The target was an SIS domain-containing protein from an unclassified Ensifer, and the sequence used may represent just one domain of it. The binding site was a largely helical surface that combined nonpolar side chains with charged ones.

Target sequence: MREARHDLDLETLRRVVELLARARRIDVYGYGGSGFLAGETQHRLASLGVASVAYSDPTLQMVSAPRLTAEDVFFVLSFSGRTSYLISNMEIAKKAGARIVSISPGGSVVASLADENINLNAYRASTHPLIVPTGRAPMYVMLDVLFALLARKCEEGA

The starting binder was a nanobody (VHH): QVQLQESGGGLVAAGGSLRLSCAASGNTSNILSVGWYRQAPGKERELVASIDLFDYNRYADSVKGRFTISRDNAKNTVYLAMASLKPEDTAVYYCAAERLTISRILDFGFGEYDYWGQGTQVTVSS

A model of the two together, with the target as the first chain:
Amino acid sequence: MREARHDLDLETLRRVVELLARARRIDVYGYGGSGFLAGETQHRLASLGVASVAYSDPTLQMVSAPRLTAEDVFFVLSFSGRTSYLISNMEIAKKAGARIVSISPGGSVVASLADENINLNAYRASTHPLIVPTGRAPMYVMLDVLFALLARKCEEGA
Amino acid sequence: QVQLQESGGGLVAAGGSLRLSCAASGNTSNILSVGWYRQAPGKERELVASIDLFDYNRYADSVKGRFTISRDNAKNTVYLAMASLKPEDTAVYYCAAERLTISRILDFGFGEYDYWGQGTQVTVSS
Repeated sequence: MREARHDLDLETLRRVVELLARARRIDVYGYGGSGFLAGETQHRLASLGVASVAYSDPTLQMVSAPRLTAEDVFFVLSFSGRTSYLISNMEIAKKAGARIVSISPGGSVVASLADENINLNAYRASTHPLIVPTGRAPMYVMLDVLFALLARKCEEGA
Repeated sequence: QVQLQESGGGLVAAGGSLRLSCAASGNTSNILSVGWYRQAPGKERELVASIDLFDYNRYADSVKGRFTISRDNAKNTVYLAMASLKPEDTAVYYCAAERLTISRILDFGFGEYDYWGQGTQVTVSS
């Protein structure tokens, strides 16, 4: 078997799920195309009873990031891992004490600044016929994995 | 590839206790849950207890209050503590593990156990 990008990092996923489930508030950050995904992600968090707000507007993100606390999660979605404006807001949130979770390419600047990063590069699902290797497909797959686990965690608590 | 090894079975008097161990080896990084099953002679294999990666425990009604499942992540080992044992608990006990994979998520295939141990005999004498 070709194992170039084989393993879900289940321990990272577990830690992310625990952070998201315990968070007082989750601010979901994205830019451009990932701005739409931030909105979708917020909707899925809300359906699980998790307090969240999505930000795709740079001005609103700059206002929200410094108000986060250690009880909050800064959740950033980045296809490139190099969006300078997102990186700036991550640094502000970190200074404010927030926990930082990202979905971004492994080895990227975004990934290096996060407390936990779900690696986009790890998944080339060449052995799975339903997953097309596009620039956006890995993000959708990882969000689905994350929410499958988060739903399980939240149902346990209900 | 995951290998599971059960231990701790044996002969015990009714009302007694045993602790089963399930040690996992190989590529264990993606184990979502571990379950204990049992099979008595002439009967179907049944789920006794399970524990997932969030330490959520499930028990068959027949063992609730008597059996406790737990996990030691440092040792990659899951335990089944069995107390107040009855002759009806006599069976071969199997450890099973469920892996999380992307294909399983996309197929909504949770609850399918991929790997099985060889089993350990528990005999409760009256």

Residues are numbered sequentially along each chain, not by an antibody scheme. All replacements were made in the binder, and each mutant was compared with the baseline, the best design up to that point. The structures and binding outcomes described here came from computational prediction, and none was measured.

## Mutant 1: Phe54Lys + Asp55Asn

In CDR2, Phe54 lay against target Arg14, Val17, Leu149 and Lys153, while Asp55 had no consistent partner. The paired replacements were predicted to destabilize the complex severely. No reliable binding geometry emerged. Lysine probably suited this nonpolar, positively flanked site poorly, although its effect could not be separated from that of Asn55.

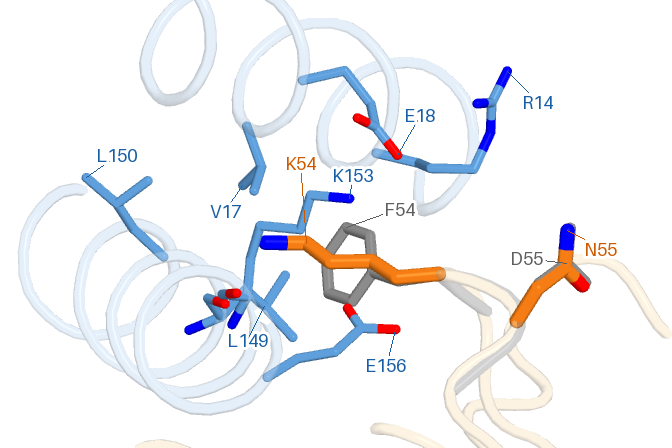
Phe54Lys + Asp55Asn laid onto the earlier pose, with old side chains gray, new ones orange, and target residues including Arg14, Val17 and Lys153 blue. Each close-up shows one of several predicted models, with close polar atoms joined by dashes; some don't hold up in repeat predictions, and the text doesn't count them.

## Mutant 2: Phe54Leu + Leu106Ile

The same phenylalanine became leucine, and Leu106 in CDR3, which lacked a steady target contact, became isoleucine. This mutant was predicted to bind much more weakly and could not be placed with confidence. A smaller side chain may have failed to fill the ring's space, but either replacement could have contributed.

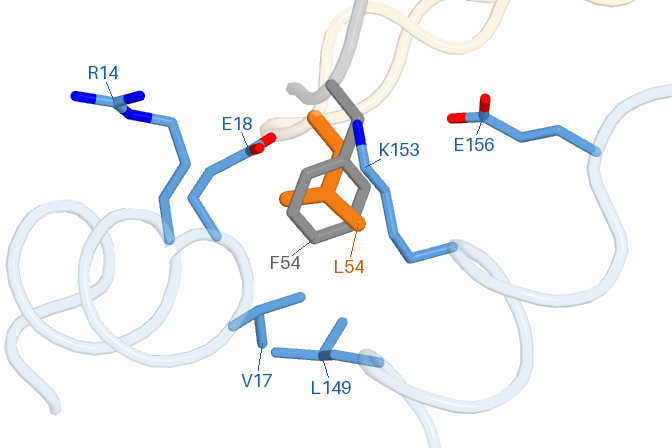
Phe54Leu beside target Arg14, Val17, Leu149 and Lys153.

## Mutant 3: Phe54Leu + Ile102Arg

Leucine at position 54 was next combined with arginine in place of CDR3 Ile102, which touched target Leu8, Tyr123 and Val141. The combination was predicted to be harmful.

The binder shifted. Leu54 met target Leu10, Arg14 and Leu149 and made a backbone hydrogen bond to Arg14, whereas Arg102 only grazed Ile131 and Asp144. Other binder residues gained contact with target Leu149, but this apparently did not repay the packing lost by CDR3.

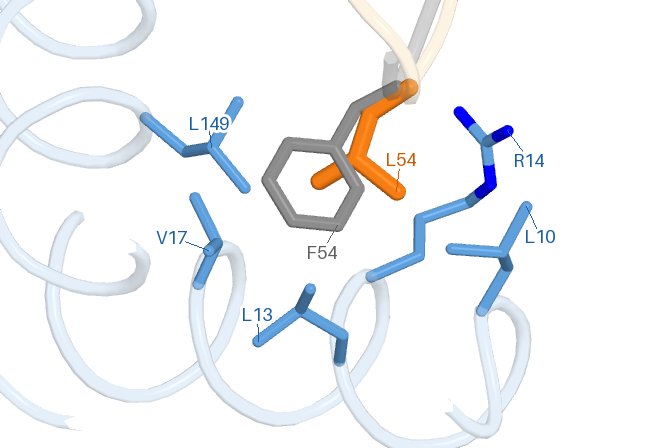
Phe54Leu near target Leu10, Arg14 and Leu149, with the old binder laid onto the new pose.

## Mutant 4: Asn30Tyr

Asn30 in CDR1 made only glancing contact with the target stretch from Asp7 to Leu10. With tyrosine there, the nanobody was predicted to bind more weakly. The ring did rest against target Asp7 and Leu8, so the contacts offered no clear explanation for the loss.

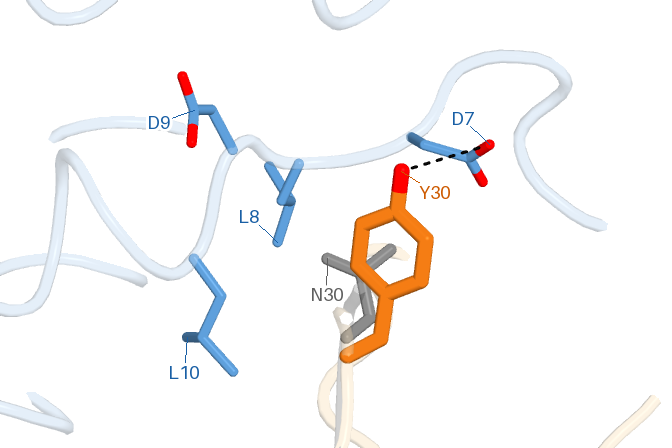
Asn30Tyr alongside target Asp7, Leu8, Asp9 and Leu10.

## Mutant 5: Leu53Gln

Leu53 in CDR2 packed against target Leu10 and Arg14. Replacing it with glutamine was predicted to be very harmful, and the binder's position became uncertain. A polar amide was probably a poor match for the target leucine and the hydrocarbon portion of the arginine.

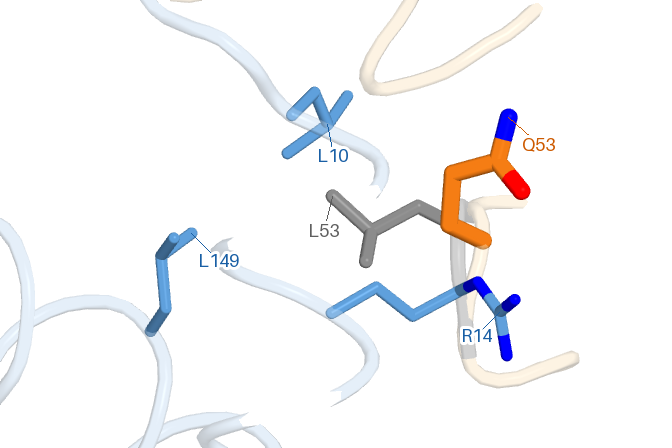
Leu53Gln with target Leu10, Arg14 and Leu149.

## Mutant 6: Tyr56Phe + Leu100Phe

Tyr56 in CDR2 touched target Glu156, and Leu100 in CDR3 sat among target Leu8, Leu10 and Leu149. Phenylalanine at both positions was predicted to stabilize the complex, and this mutant became the baseline.

Phe56 contacted target Lys153 as well as Glu156. Phe100 kept Leu8 and Leu10 and exchanged Leu149 for Leu13 and Val145. Elsewhere, binder Ile102 reached target Val145, and binder Phe110 reached target Arg152. Fuller packing of the nonpolar surface was a plausible cause, though neither replacement was tested alone.

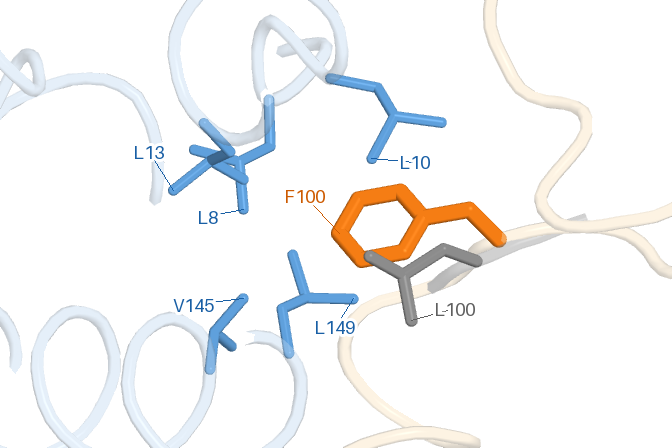
Leu100Phe among target Leu8, Leu10, Leu13, Val145 and Leu149.

## Mutant 7: Leu32Ala + Asp52Asn

In the new baseline, CDR1 Leu32 touched target Leu10. Asp52 in CDR2 formed a salt bridge with target Arg152, close to the like charge of Glu156. Shortening the leucine and neutralizing the aspartate was predicted to destabilize the complex greatly. No dependable pose remained, perhaps because of lost packing, lost charge pairing or both.

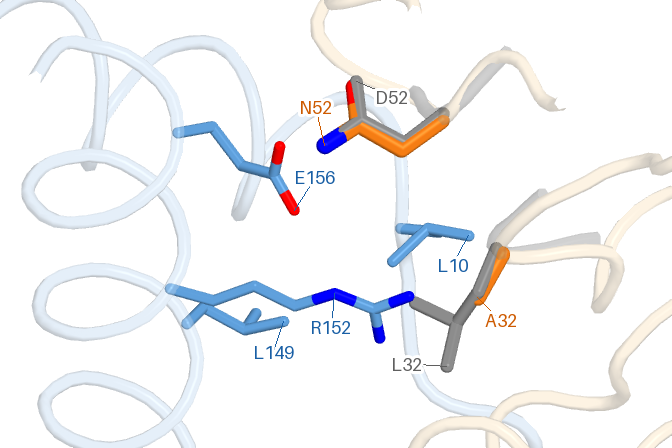
Leu32Ala + Asp52Asn near target Leu10, Leu149, Arg152 and Glu156.

## Mutant 8: Phe54Glu + Phe56Asn

Phe54 covered target Arg14, Val17 and Lys153, while Phe56 leaned on Lys153 and Glu156. With both rings exchanged for polar groups, the mutant was predicted to bind far more weakly. Its placement was unresolved. Any attraction between glutamate and the target's basic residues seemingly could not substitute for aromatic packing.

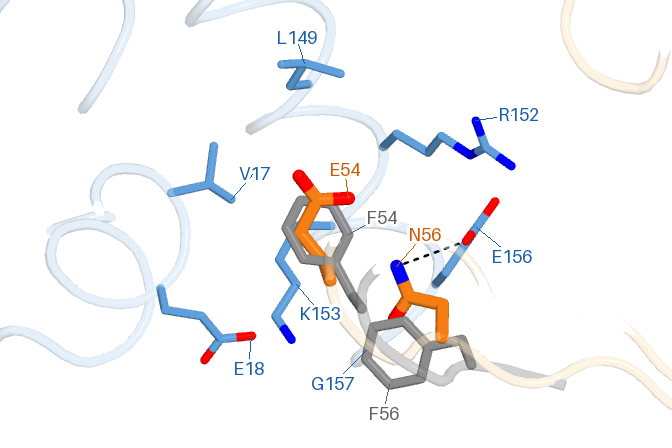
Phe54Glu + Phe56Asn with target Val17, Arg152, Lys153 and Glu156.

## Mutant 9: Phe54Tyr

This replacement added a hydroxyl to the ring facing target Arg14, Val17 and Lys153. It was predicted to be harmful. Tyrosine retained those contacts and even formed a hydrogen bond to the backbone of target Leu149. The cost of accommodating the hydroxyl and stripping away its water may have outweighed that bond.

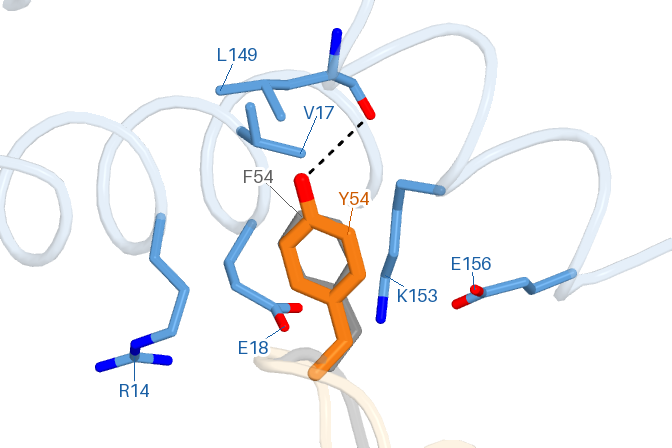
Phe54Tyr beside target Arg14, Val17, Leu149 and Lys153.

## Mutant 10: Ile102Glu

Ile102 now lay against target Leu8, Tyr123 and Val145. Glutamate in its place was predicted to destabilize the complex. It kept these neighbors and added target His6, but binder Phe100 lost target Leu13. As with the earlier arginine, a charge probably fitted badly on this mostly nonpolar patch.

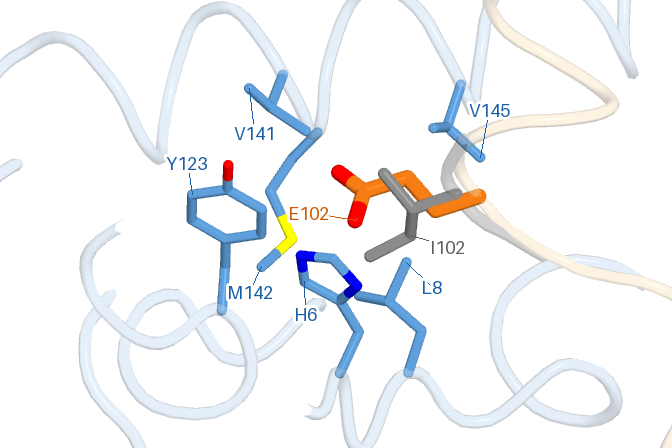
Ile102Glu near target His6, Leu8, Tyr123 and Val145.

## Mutant 11: Asp52Trp + Phe56Asp

Asp52, the partner of target Arg152, became tryptophan, and Phe56, next to target Lys153 and Glu156, became aspartate. The resulting nanobody was predicted to bind more weakly.

Trp52 packed against Arg152 and Asp56 took over the salt bridge, although it too lay near the negative Glu156. Binder Phe110 lost its contact with Arg152. The relocated charge may have compensated only partly for dismantling the original arrangement.

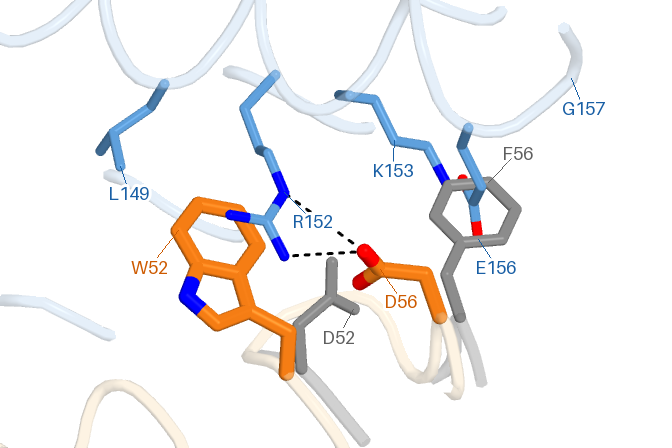
Asp52Trp + Phe56Asp with target Arg152, Lys153 and Glu156.

## Mutant 12: Leu106Ile

In this baseline, Leu106 touched target Asp144. Its replacement by isoleucine was predicted to be harmless but brought no clear gain, so leucine stayed. Ile106 merely brushed target Val141, suggesting that the original contact mattered little. This also pointed to Phe54Leu as the likelier problem in mutant 2, albeit on a different baseline.

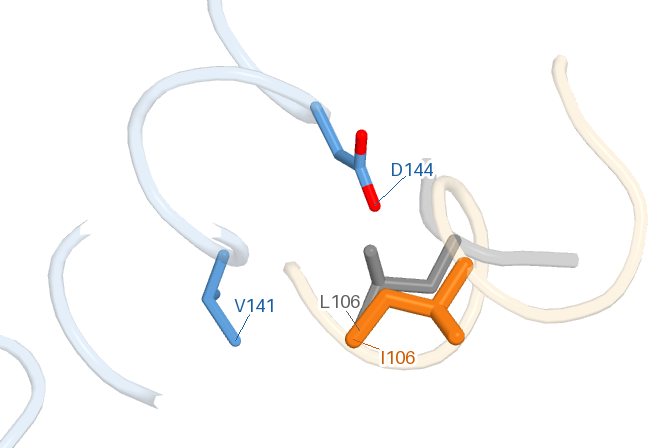
Leu106Ile near target Val141 and Asp144.

## Mutant 13: Asp52Lys

Here the charge of Asp52, paired with target Arg152 and near Glu156, was reversed. The reversal was predicted to be highly harmful. Lys52 placed a positive charge beside Arg152, the binder moved, and its Phe100 lost target Val145. Turning an attraction into a repulsion was the likely cause.

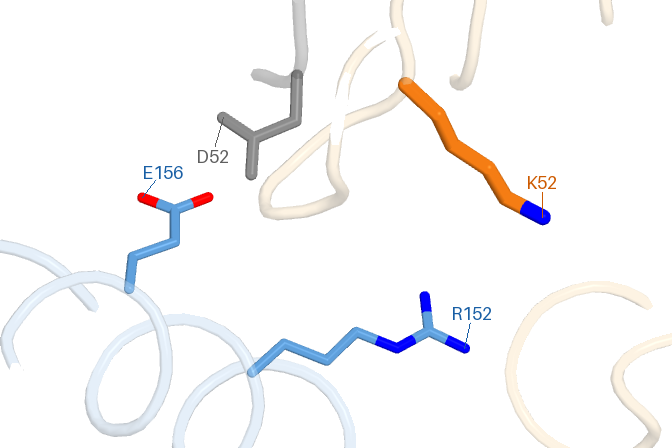
Asp52Lys beside target Arg152 and Glu156.

## Mutant 14: Phe54Ile

Isoleucine replaced the ring that rested on target Arg14, Val17 and Lys153. Weaker binding was predicted. Ile54 touched Val17, Arg152 and Lys153, with a backbone hydrogen bond to Lys153, but no longer reached Arg14. Binder Phe56 gained target Arg152, while Phe100 lost Val145. The site appeared to favor a broad, flat side chain over a branched one.

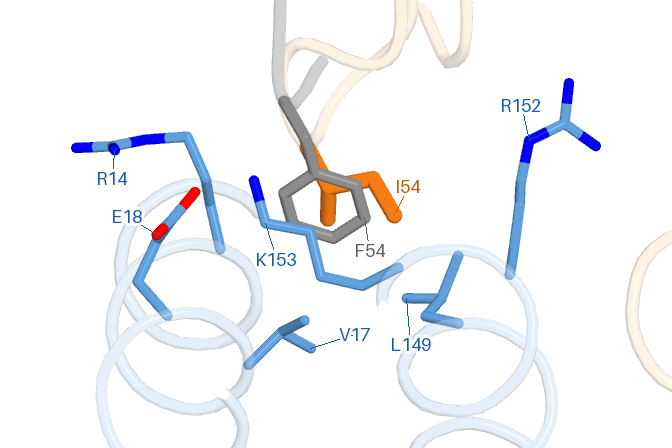
Phe54Ile among target Arg14, Val17, Arg152 and Lys153.

## Mutant 15: Thr101Asp

Thr101 sat between Phe100 and Ile102 in CDR3 and made no persistent contact with the target. The aspartate mutant was predicted to bind more tightly and became the baseline. Asp101 had no steady target partner either, so contacts did not explain the gain. An effect on loop shape or longer-range electrostatics was possible.

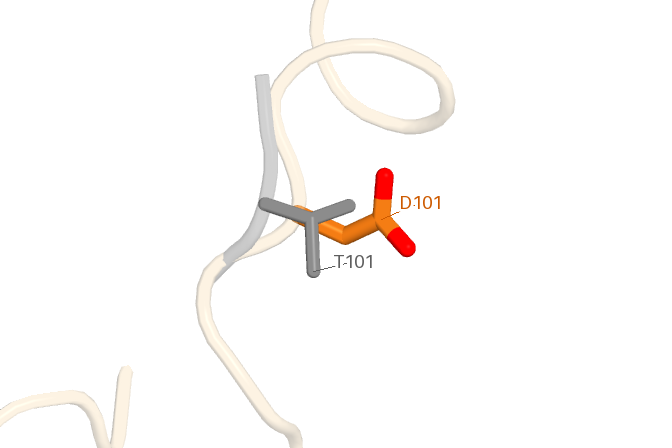
Thr101Asp, with no target residue close enough to be drawn.

## The resulting design

The best design carried Tyr56Phe + Leu100Phe + Thr101Asp. It was predicted to bind much more tightly than the starting nanobody, with moderate confidence in the modelled interface.

Final sequence: QVQLQESGGGLVAAGGSLRLSCAASGNTSNILSVGWYRQAPGKERELVASIDLFDFNRYADSVKGRFTISRDNAKNTVYLAMASLKPEDTAVYYCAAERFDISRILDFGFGEYDYWGQGTQVTVSS

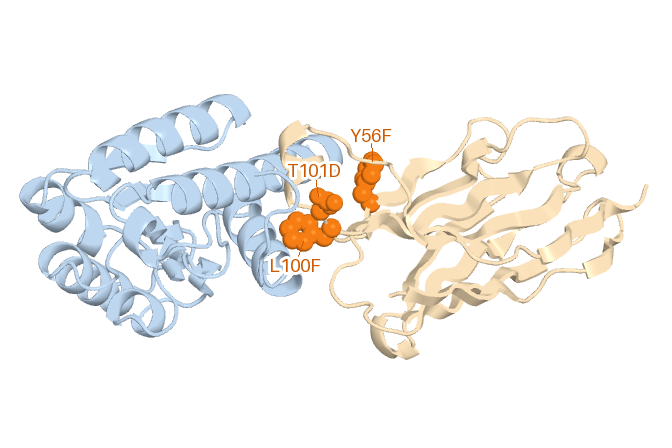
The whole final complex, with the target pale blue, the binder pale orange and side chains that differ from the start as orange spheres.

The predictions favored a binder that covered the target's nonpolar surface with CDR2 and CDR3. In CDR2, this meant a negative Asp52 opposite target Arg152, a nonpolar Leu53 against Leu10 and Arg14, and the plain aromatic ring of Phe54 against Arg14, Val17 and Lys153. In CDR3, it meant hydrophobic Phe100 and Ile102 around target Leu8 and Val145. Phe100 was favored jointly with Phe56, and Asp101 was favored without any steady contact.

The changes disfavored by the predictions were a positive charge at binder position 52, a polar group at 53, a charge at 102, tyrosine at 30 and every tested departure from phenylalanine at 54, even those that added a hydrogen bond.